# Fitting two helices to a DUF2521 protein

A histidine sits among glutamates on one helix of the DUF2521 domain-containing protein from Aeribacillus. It marks the middle of the site for our binder, a 63-residue minibinder with two helices. All structures and binding outcomes here are computed, not measured.

Target sequence: MNVITDFNERRQEKKLLTERKMLKDLPIRKLKNMIDEWFNPFFQKRFHKTAMEEECVHSAIESFLLGAAYSRFGYYGESMEQANTRCIQEEQELINNLFDNILYLARESNDDFVMESIYLTCQHFIHYWWEEGFLAGKKRYKLKL

Starting binder: DDDFEEILDIFERAIRRIERRLDFLERSGDGSRESRRIKRRLKRILRILKRRFRRLRVVYAQE

In silico complex, binder last:
Amino acid sequence: MNVITDFNERRQEKKLLTERKMLKDLPIRKLKNMIDEWFNPFFQKRFHKTAMEEECVHSAIESFLLGAAYSRFGYYGESMEQANTRCIQEEQELINNLFDNILYLARESNDDFVMESIYLTCQHFIHYWWEEGFLAGKKRYKLKL
Amino acid sequence: DDDFEEILDIFERAIRRIERRLDFLERSGDGSRESRRIKRRLKRILRILKRRFRRLRVVYAQE
């Protein structure tokens, strides 16, 4: 057992504990209310709504944690927009993943208008939760947590 | 506490849902470019989900 392996294990444990603390800051009721308000109009069948909610929840968690991971740049003086450009590729991947899942679950139409509406909703949803994670993470970082 | 257990359940169900969709595409896919692209995307999503699920379970087990 070498010292480098021990440091890496301790760093991973600290990262996991930080993520758990960040998830305690996640307002799950607000998240679920937003999912229902923003995405429910795309769905006609009741049992698809549970799957839709679940896809949105795990996507929002990933986005929230991504925003929190980049919040240190905001603490050091960058605007939210500047910090977001550093992870724009990761955020776009989350948007694309959510879009594919929501589109599959909706199945109501291959209409370009409906597809664009779903995509824009996914884009705004992911970015909203990225910002929430960024702000919560910046607050926690400022307090030396 | 109940919220964290709910989150774990959500990830587990999402993982199973993606696995079922992949199984369906593997058994009935037509080999088209679109089908291959969807499968690639789903495999990527599944890796992200499983990684997050494992991390959340480790933290939950430590409480």

That histidine is the target's H58, flanked by acidic E54, E55 and E62 and hydrophobic V57 and I61. Each mutant is compared with the baseline, the best design so far, beginning with the starting binder. Edits are always in the binder.

## The central helix and its surroundings

F to L at position 4 with L to E at position 49: likely a far poorer binder than the baseline. Binder F4 and L49 originally rest on target R20 and H58, respectively. The mutant cannot be placed reliably, so the cause is uncertain, though a new acid near the target's glutamates is a plausible liability.

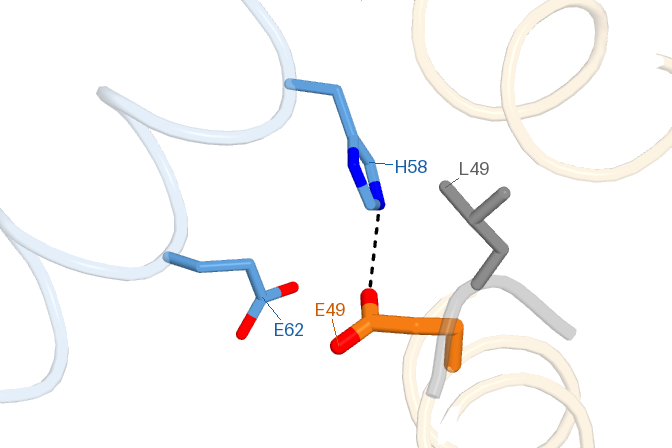
L to E at position 49 near target H58 and E62, with the old side chain gray, the new one orange and target residues blue. Only one of the repeated predictions is pictured each time, with dashes for its possible hydrogen bonds; the description keeps to bonds found in a majority of the models.

Once R to H at position 44 and R to A at position 52 are introduced, predicted binding becomes far weaker. Binder R44 pairs with target E93, and binder R52 with target E19 and E62. No dependable complex emerges without them, perhaps because these salt bridges help position the second helix.

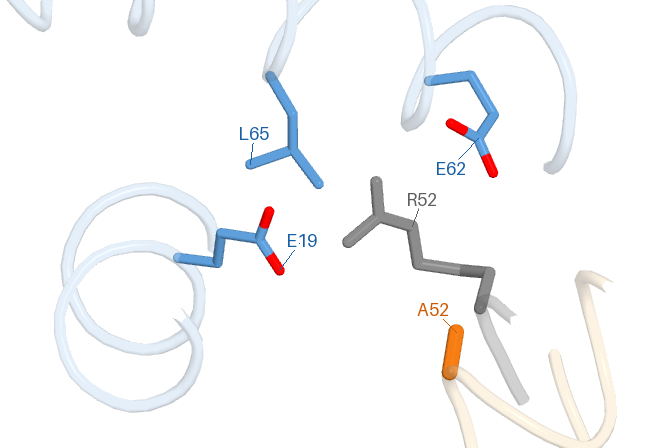
R to A at position 52, with target E19, E62 and L65.

Carrying Y to F at position 60 and E to K at position 63, the binder is predicted to roughly match the baseline. The phenylalanine gains contact with target L23, while the lysine gives up a salt bridge to target R20. These changes may cancel, or both may matter little. The baseline stays.

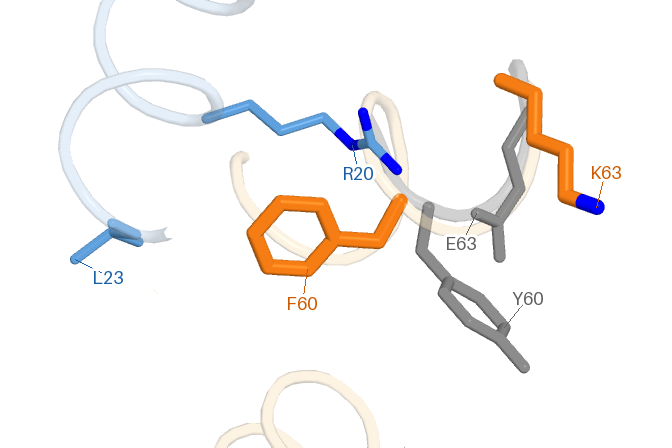
E to K at position 63 and Y to F at position 60, with target R20 and L23.

I'd call D to K at position 3 with A to L at position 14 a predicted winner. The lysine keeps contact with target I28 and adds hydrogen bonds to the target backbone at L23, K24 and L26, where carbonyls at a helix end can welcome a positive charge. The leucine lies against target E54, E55 and H58, a surface alanine hardly reaches. Either could help, and both are kept.

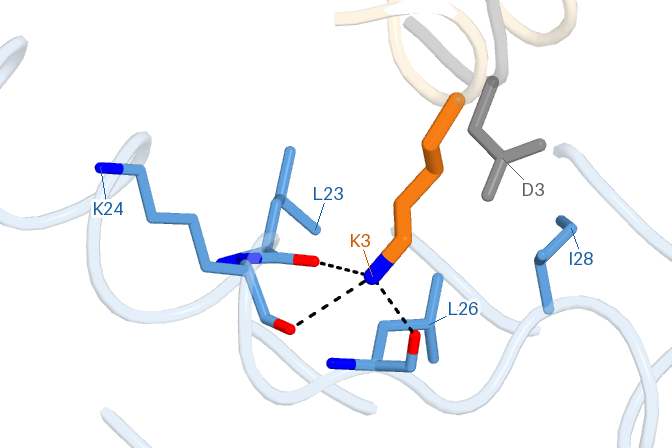
D to K at position 3, with target L23, K24, L26 and I28.

## Along the binder's first helix

D to S at position 1 with F to L at positions 4 and 11: likely a far poorer binder. The serine loses a salt bridge to target R20. Binder L4 only grazes target R20, L23 and K24, while binder L11 keeps target H58 but loses I61. Leucine may be too small to replace these rings.

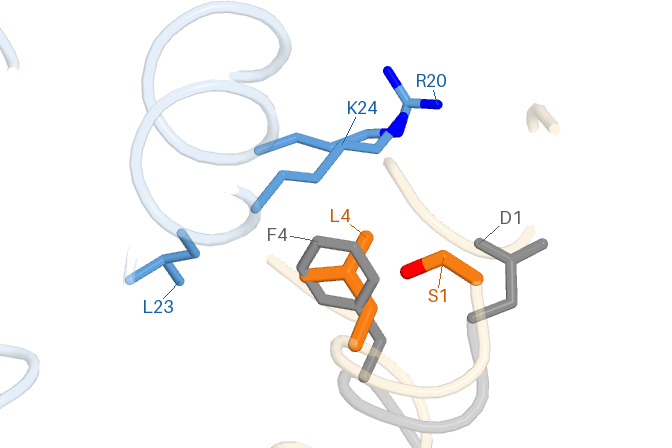
F to L at position 4 and D to S at position 1, with target R20, L23 and K24.

With L to I at position 14, R to I at position 21 and E to Y at position 63, expected binding becomes far weaker. The original residues meet the target's central helix, Y104 and R20, respectively. The mutant has no trustworthy pose to show which change matters.

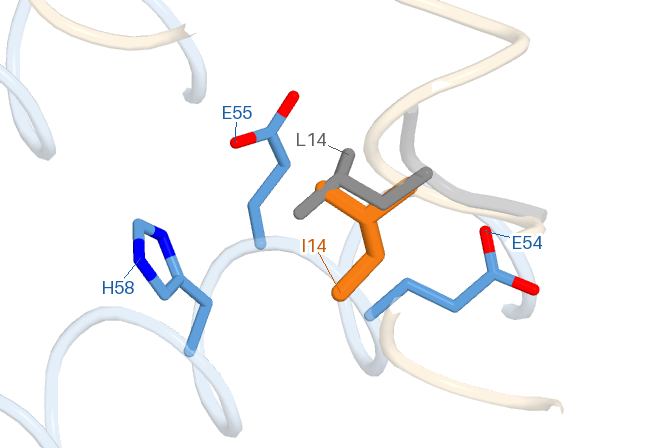
L to I at position 14, overlaid on the earlier design's pose, with target E54, E55 and H58.

Carrying R to E at position 21 and R to F at position 41, the binder forms a much weaker predicted interaction. The glutamate still meets target Y104, but phenylalanine loses arginine's salt bridge to target D100 and hydrogen bond to N97. Binder R44 also lets go of target E93. Removing positive charge probably suits this acidic patch poorly.

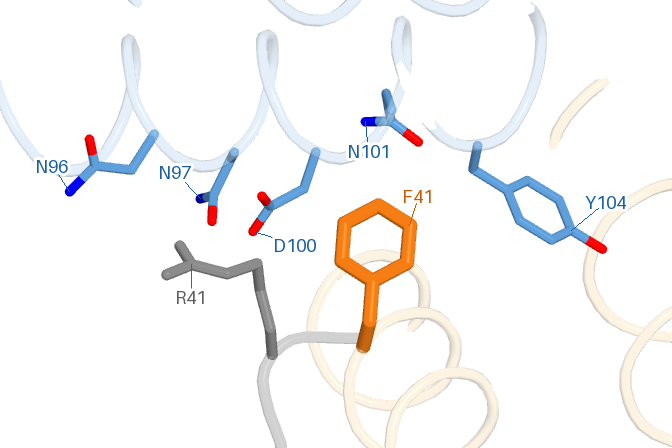
R to F at position 41, with target N97, D100, N101 and Y104.

I'd call I to T at position 10 with L to Y at position 49 a predicted loser, by a wide margin. Binder I10 normally covers target E54 and V57, and binder L49 meets target H58. Threonine offers less hydrophobic surface and tyrosine may crowd the site, but with the mutant's placement unresolved, these are guesses.

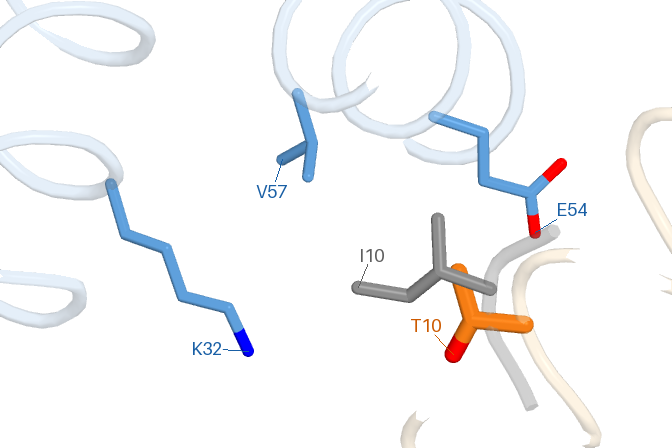
I to T at position 10, with target K32, E54 and V57.

## Around the target's E54 and E55

I to H at position 45 with Q to M at position 62: likely a better binder. Where isoleucine leans on target N97, histidine hydrogen bonds to target E55 and N101. Methionine settles onto target L16, L17 and R20, where glutamine makes little contact. Each seems to suit its surroundings, one polar and one largely greasy, and both join the baseline.

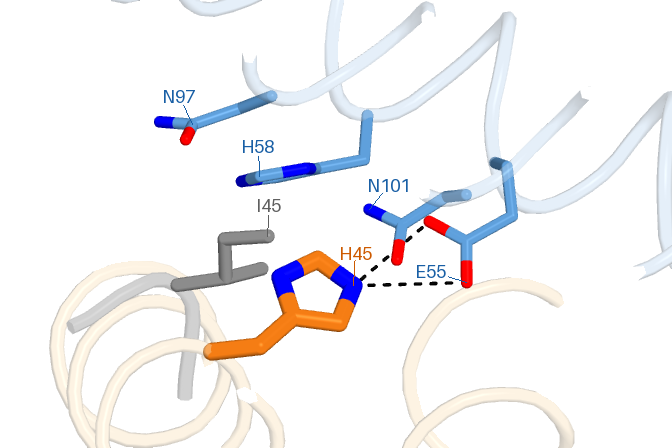
I to H at position 45, with target E55, H58, N97 and N101.

Once R to N at position 13 and R to A at position 17 go in, modelled binding is far weaker. Both arginines pair with target E54, and the second also reaches target E55 and A51. The short, neutral replacements lose these links, suggesting that the patch needs long, positive partners.

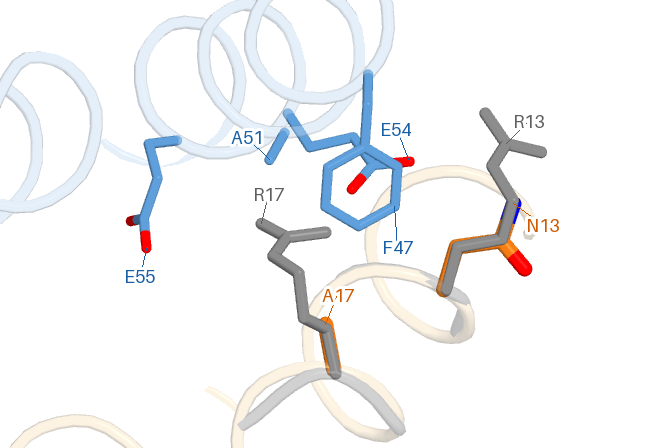
R to A at position 17 and R to N at position 13, with target A51, E54 and E55.

Carrying R to K at position 17 and H to Y at position 45, the binder is expected to bind about as well as the baseline. Lysine keeps the bridge to target E54, though not E55, and tyrosine preserves a hydrogen bond to target E55. Enough of the chemistry apparently survives, but neither edit is kept.

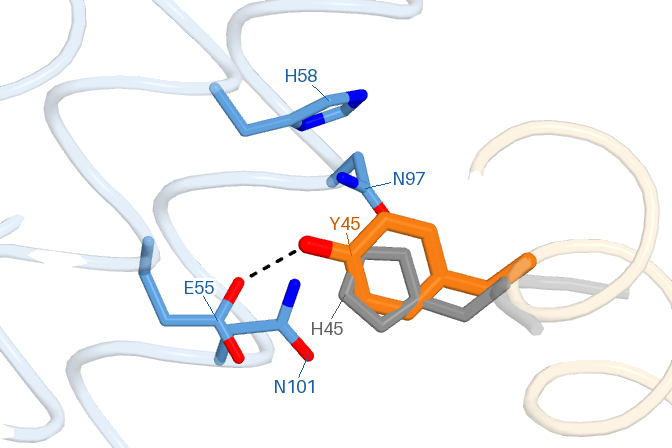
H to Y at position 45, with target E55, H58, N97 and N101.

## Facing the target's E19 and E62

I'd call R to E at position 52 with E to K at position 63 a heavy predicted loser. Position 52 trades salt bridges with target E19 and E62 for a negative charge beside E62. That repulsion is the likelier cause, since position 63 makes little contact here and its lysine appeared in an earlier neutral mutant.

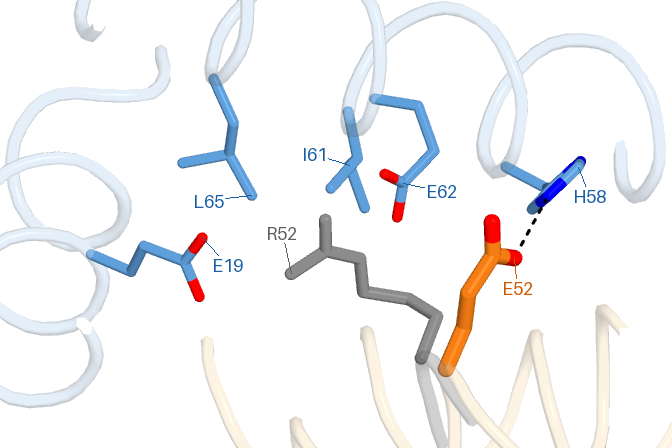
R to E at position 52, with target E19, H58 and E62.

I to A at position 48 with R to E at position 55: likely a poorer binder. Alanine loses only glancing contacts with target H58 and E62. Glutamate removes a like-charge encounter with target K15, but creates one with target E19 in place of a salt bridge, probably an unfavorable exchange.

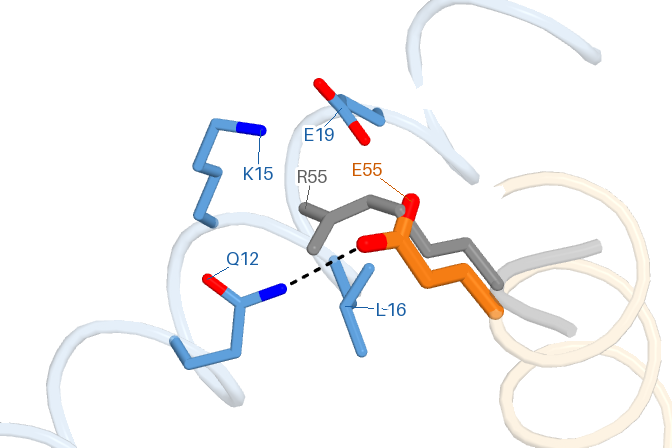
R to E at position 55, with target Q12, K15, L16 and E19.

After H to Y at position 45 and R to Q at position 52, predicted binding weakens. Tyrosine again hydrogen bonds to target E55, as it did in a neutral mutant. Suspicion therefore falls on glutamine, which hydrogen bonds to target E62 but cannot replace arginine's salt bridges.

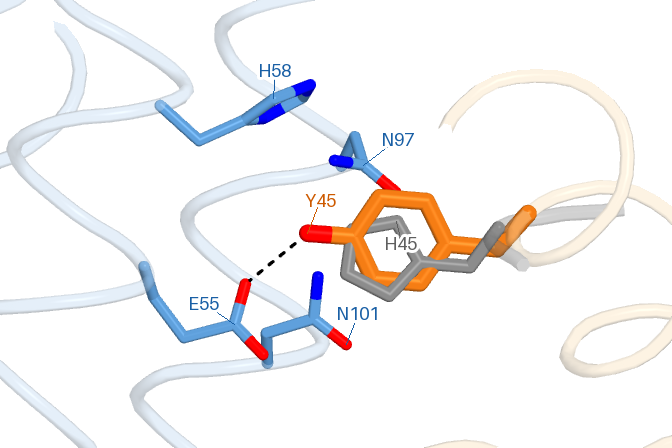
H to Y at position 45, shown beside target E55, H58, N97 and N101.

## The binder's second helix and tail

Carrying D to G at position 9, R to K at position 41 and L to T at position 56, the binder forms a stronger predicted interaction. Lysine makes a salt bridge to target D100, where the baseline's arginine touches D100 and hydrogen bonds to N101. Position 9 stays off the target, and position 56 still just brushes target L23. The bridge may help, but no edit is isolated. All three are kept.

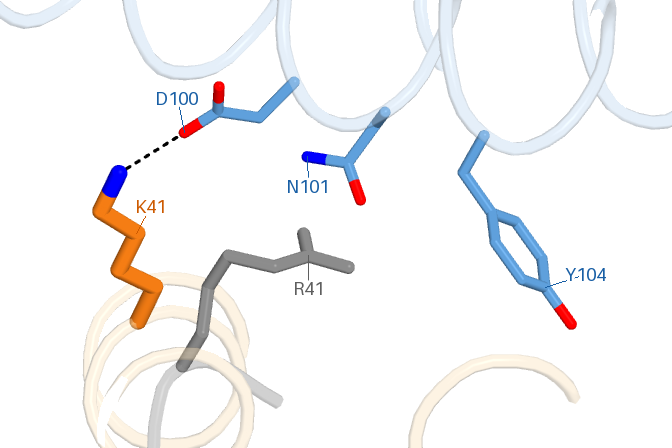
R to K at position 41, with target D100, N101 and Y104.

I'd call I to V at position 48 with V to F at position 59 neutral for predicted binding. Position 48 remains marginal. The ring reaches target E19 and L23, but binder M62 loses target L16, possibly offsetting the gain. The baseline stands.

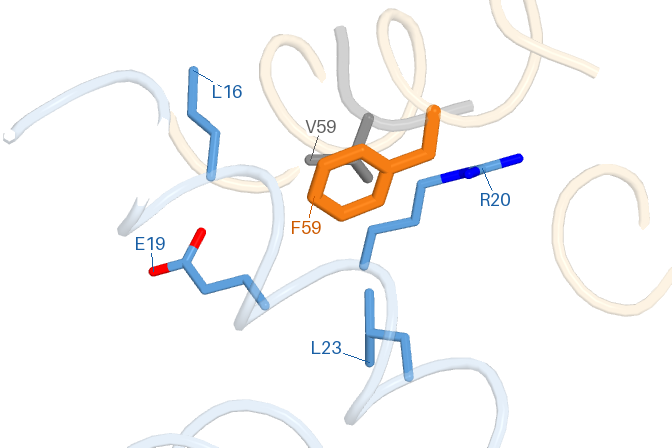
V to F at position 59, with target L16, E19, R20 and L23.

H to K at position 45, Y to D at position 60 and M to Q at position 62: likely a poorer binder. Lysine forms a salt bridge with target E55, but aspartate loses a faint contact with target R20, and glutamine leaves target L16 and L17. The lost hydrophobic contact may outweigh the new bridge.

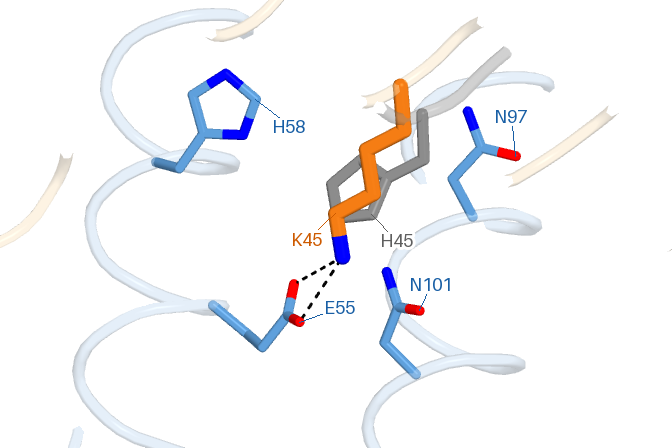
H to K at position 45, with target E55, H58, N97 and N101.

Once R to K at position 44 and E to D at position 63 are introduced, expected binding is neither noticeably tighter nor weaker. Each keeps its charge and its salt bridge, to target E93 and R20 respectively, which probably explains the tie. Neither is carried forward.

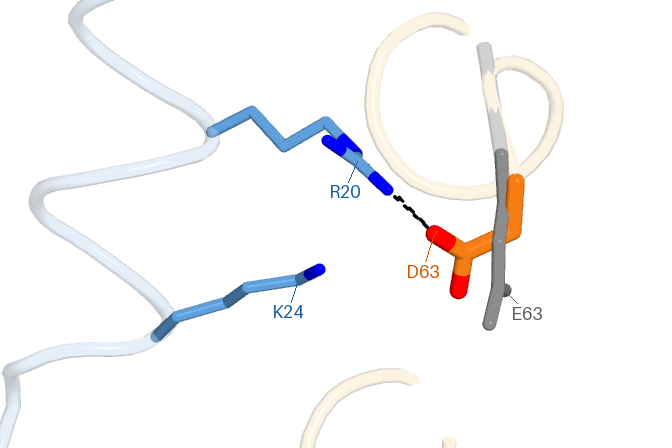
E to D at position 63, with target R20 and K24.

## The whole interface

The best design carries the new residues K3, G9, L14, K41, H45, T56 and M62. It is predicted to bind far better than the start, with a confidently modelled interface.

Final binder: DDKFEEILGIFERLIRRIERRLDFLERSGDGSRESRRIKRKLKRHLRILKRRFRRTRVVYAME

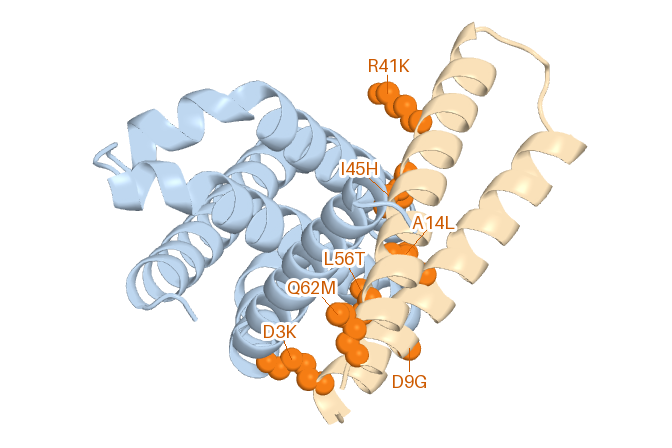
The final complex, with the target pale blue, the binder pale orange and side chains that differ from the start as orange spheres.

The predictions favor a hydrophobic core of binder I7, I10, F11, L14 and L49 around the target's V57, H58 and I61. Beyond it, they favor an aromatic ring at binder position 4 against target L23, and methionine at position 62 against target L16 and L17. Among polar contacts, they favor lysine at position 3 for the target's backbone and a hydrogen-bonding ring at position 45 for target E55.

They also favor positive partners for the target's acids: binder positions 13 and 17 for E54, 41 for D100, 44 for E93, 52 for E19 and E62, and 55 for E19. Lysine appears adequate at 17, 41 and 44. Because every mutant combines edits, these individual preferences remain inferences. On that footing, the predictions argue against shrinking the first helix's phenylalanines, making the core more polar, or removing or reversing the positive charges that face the target's acids.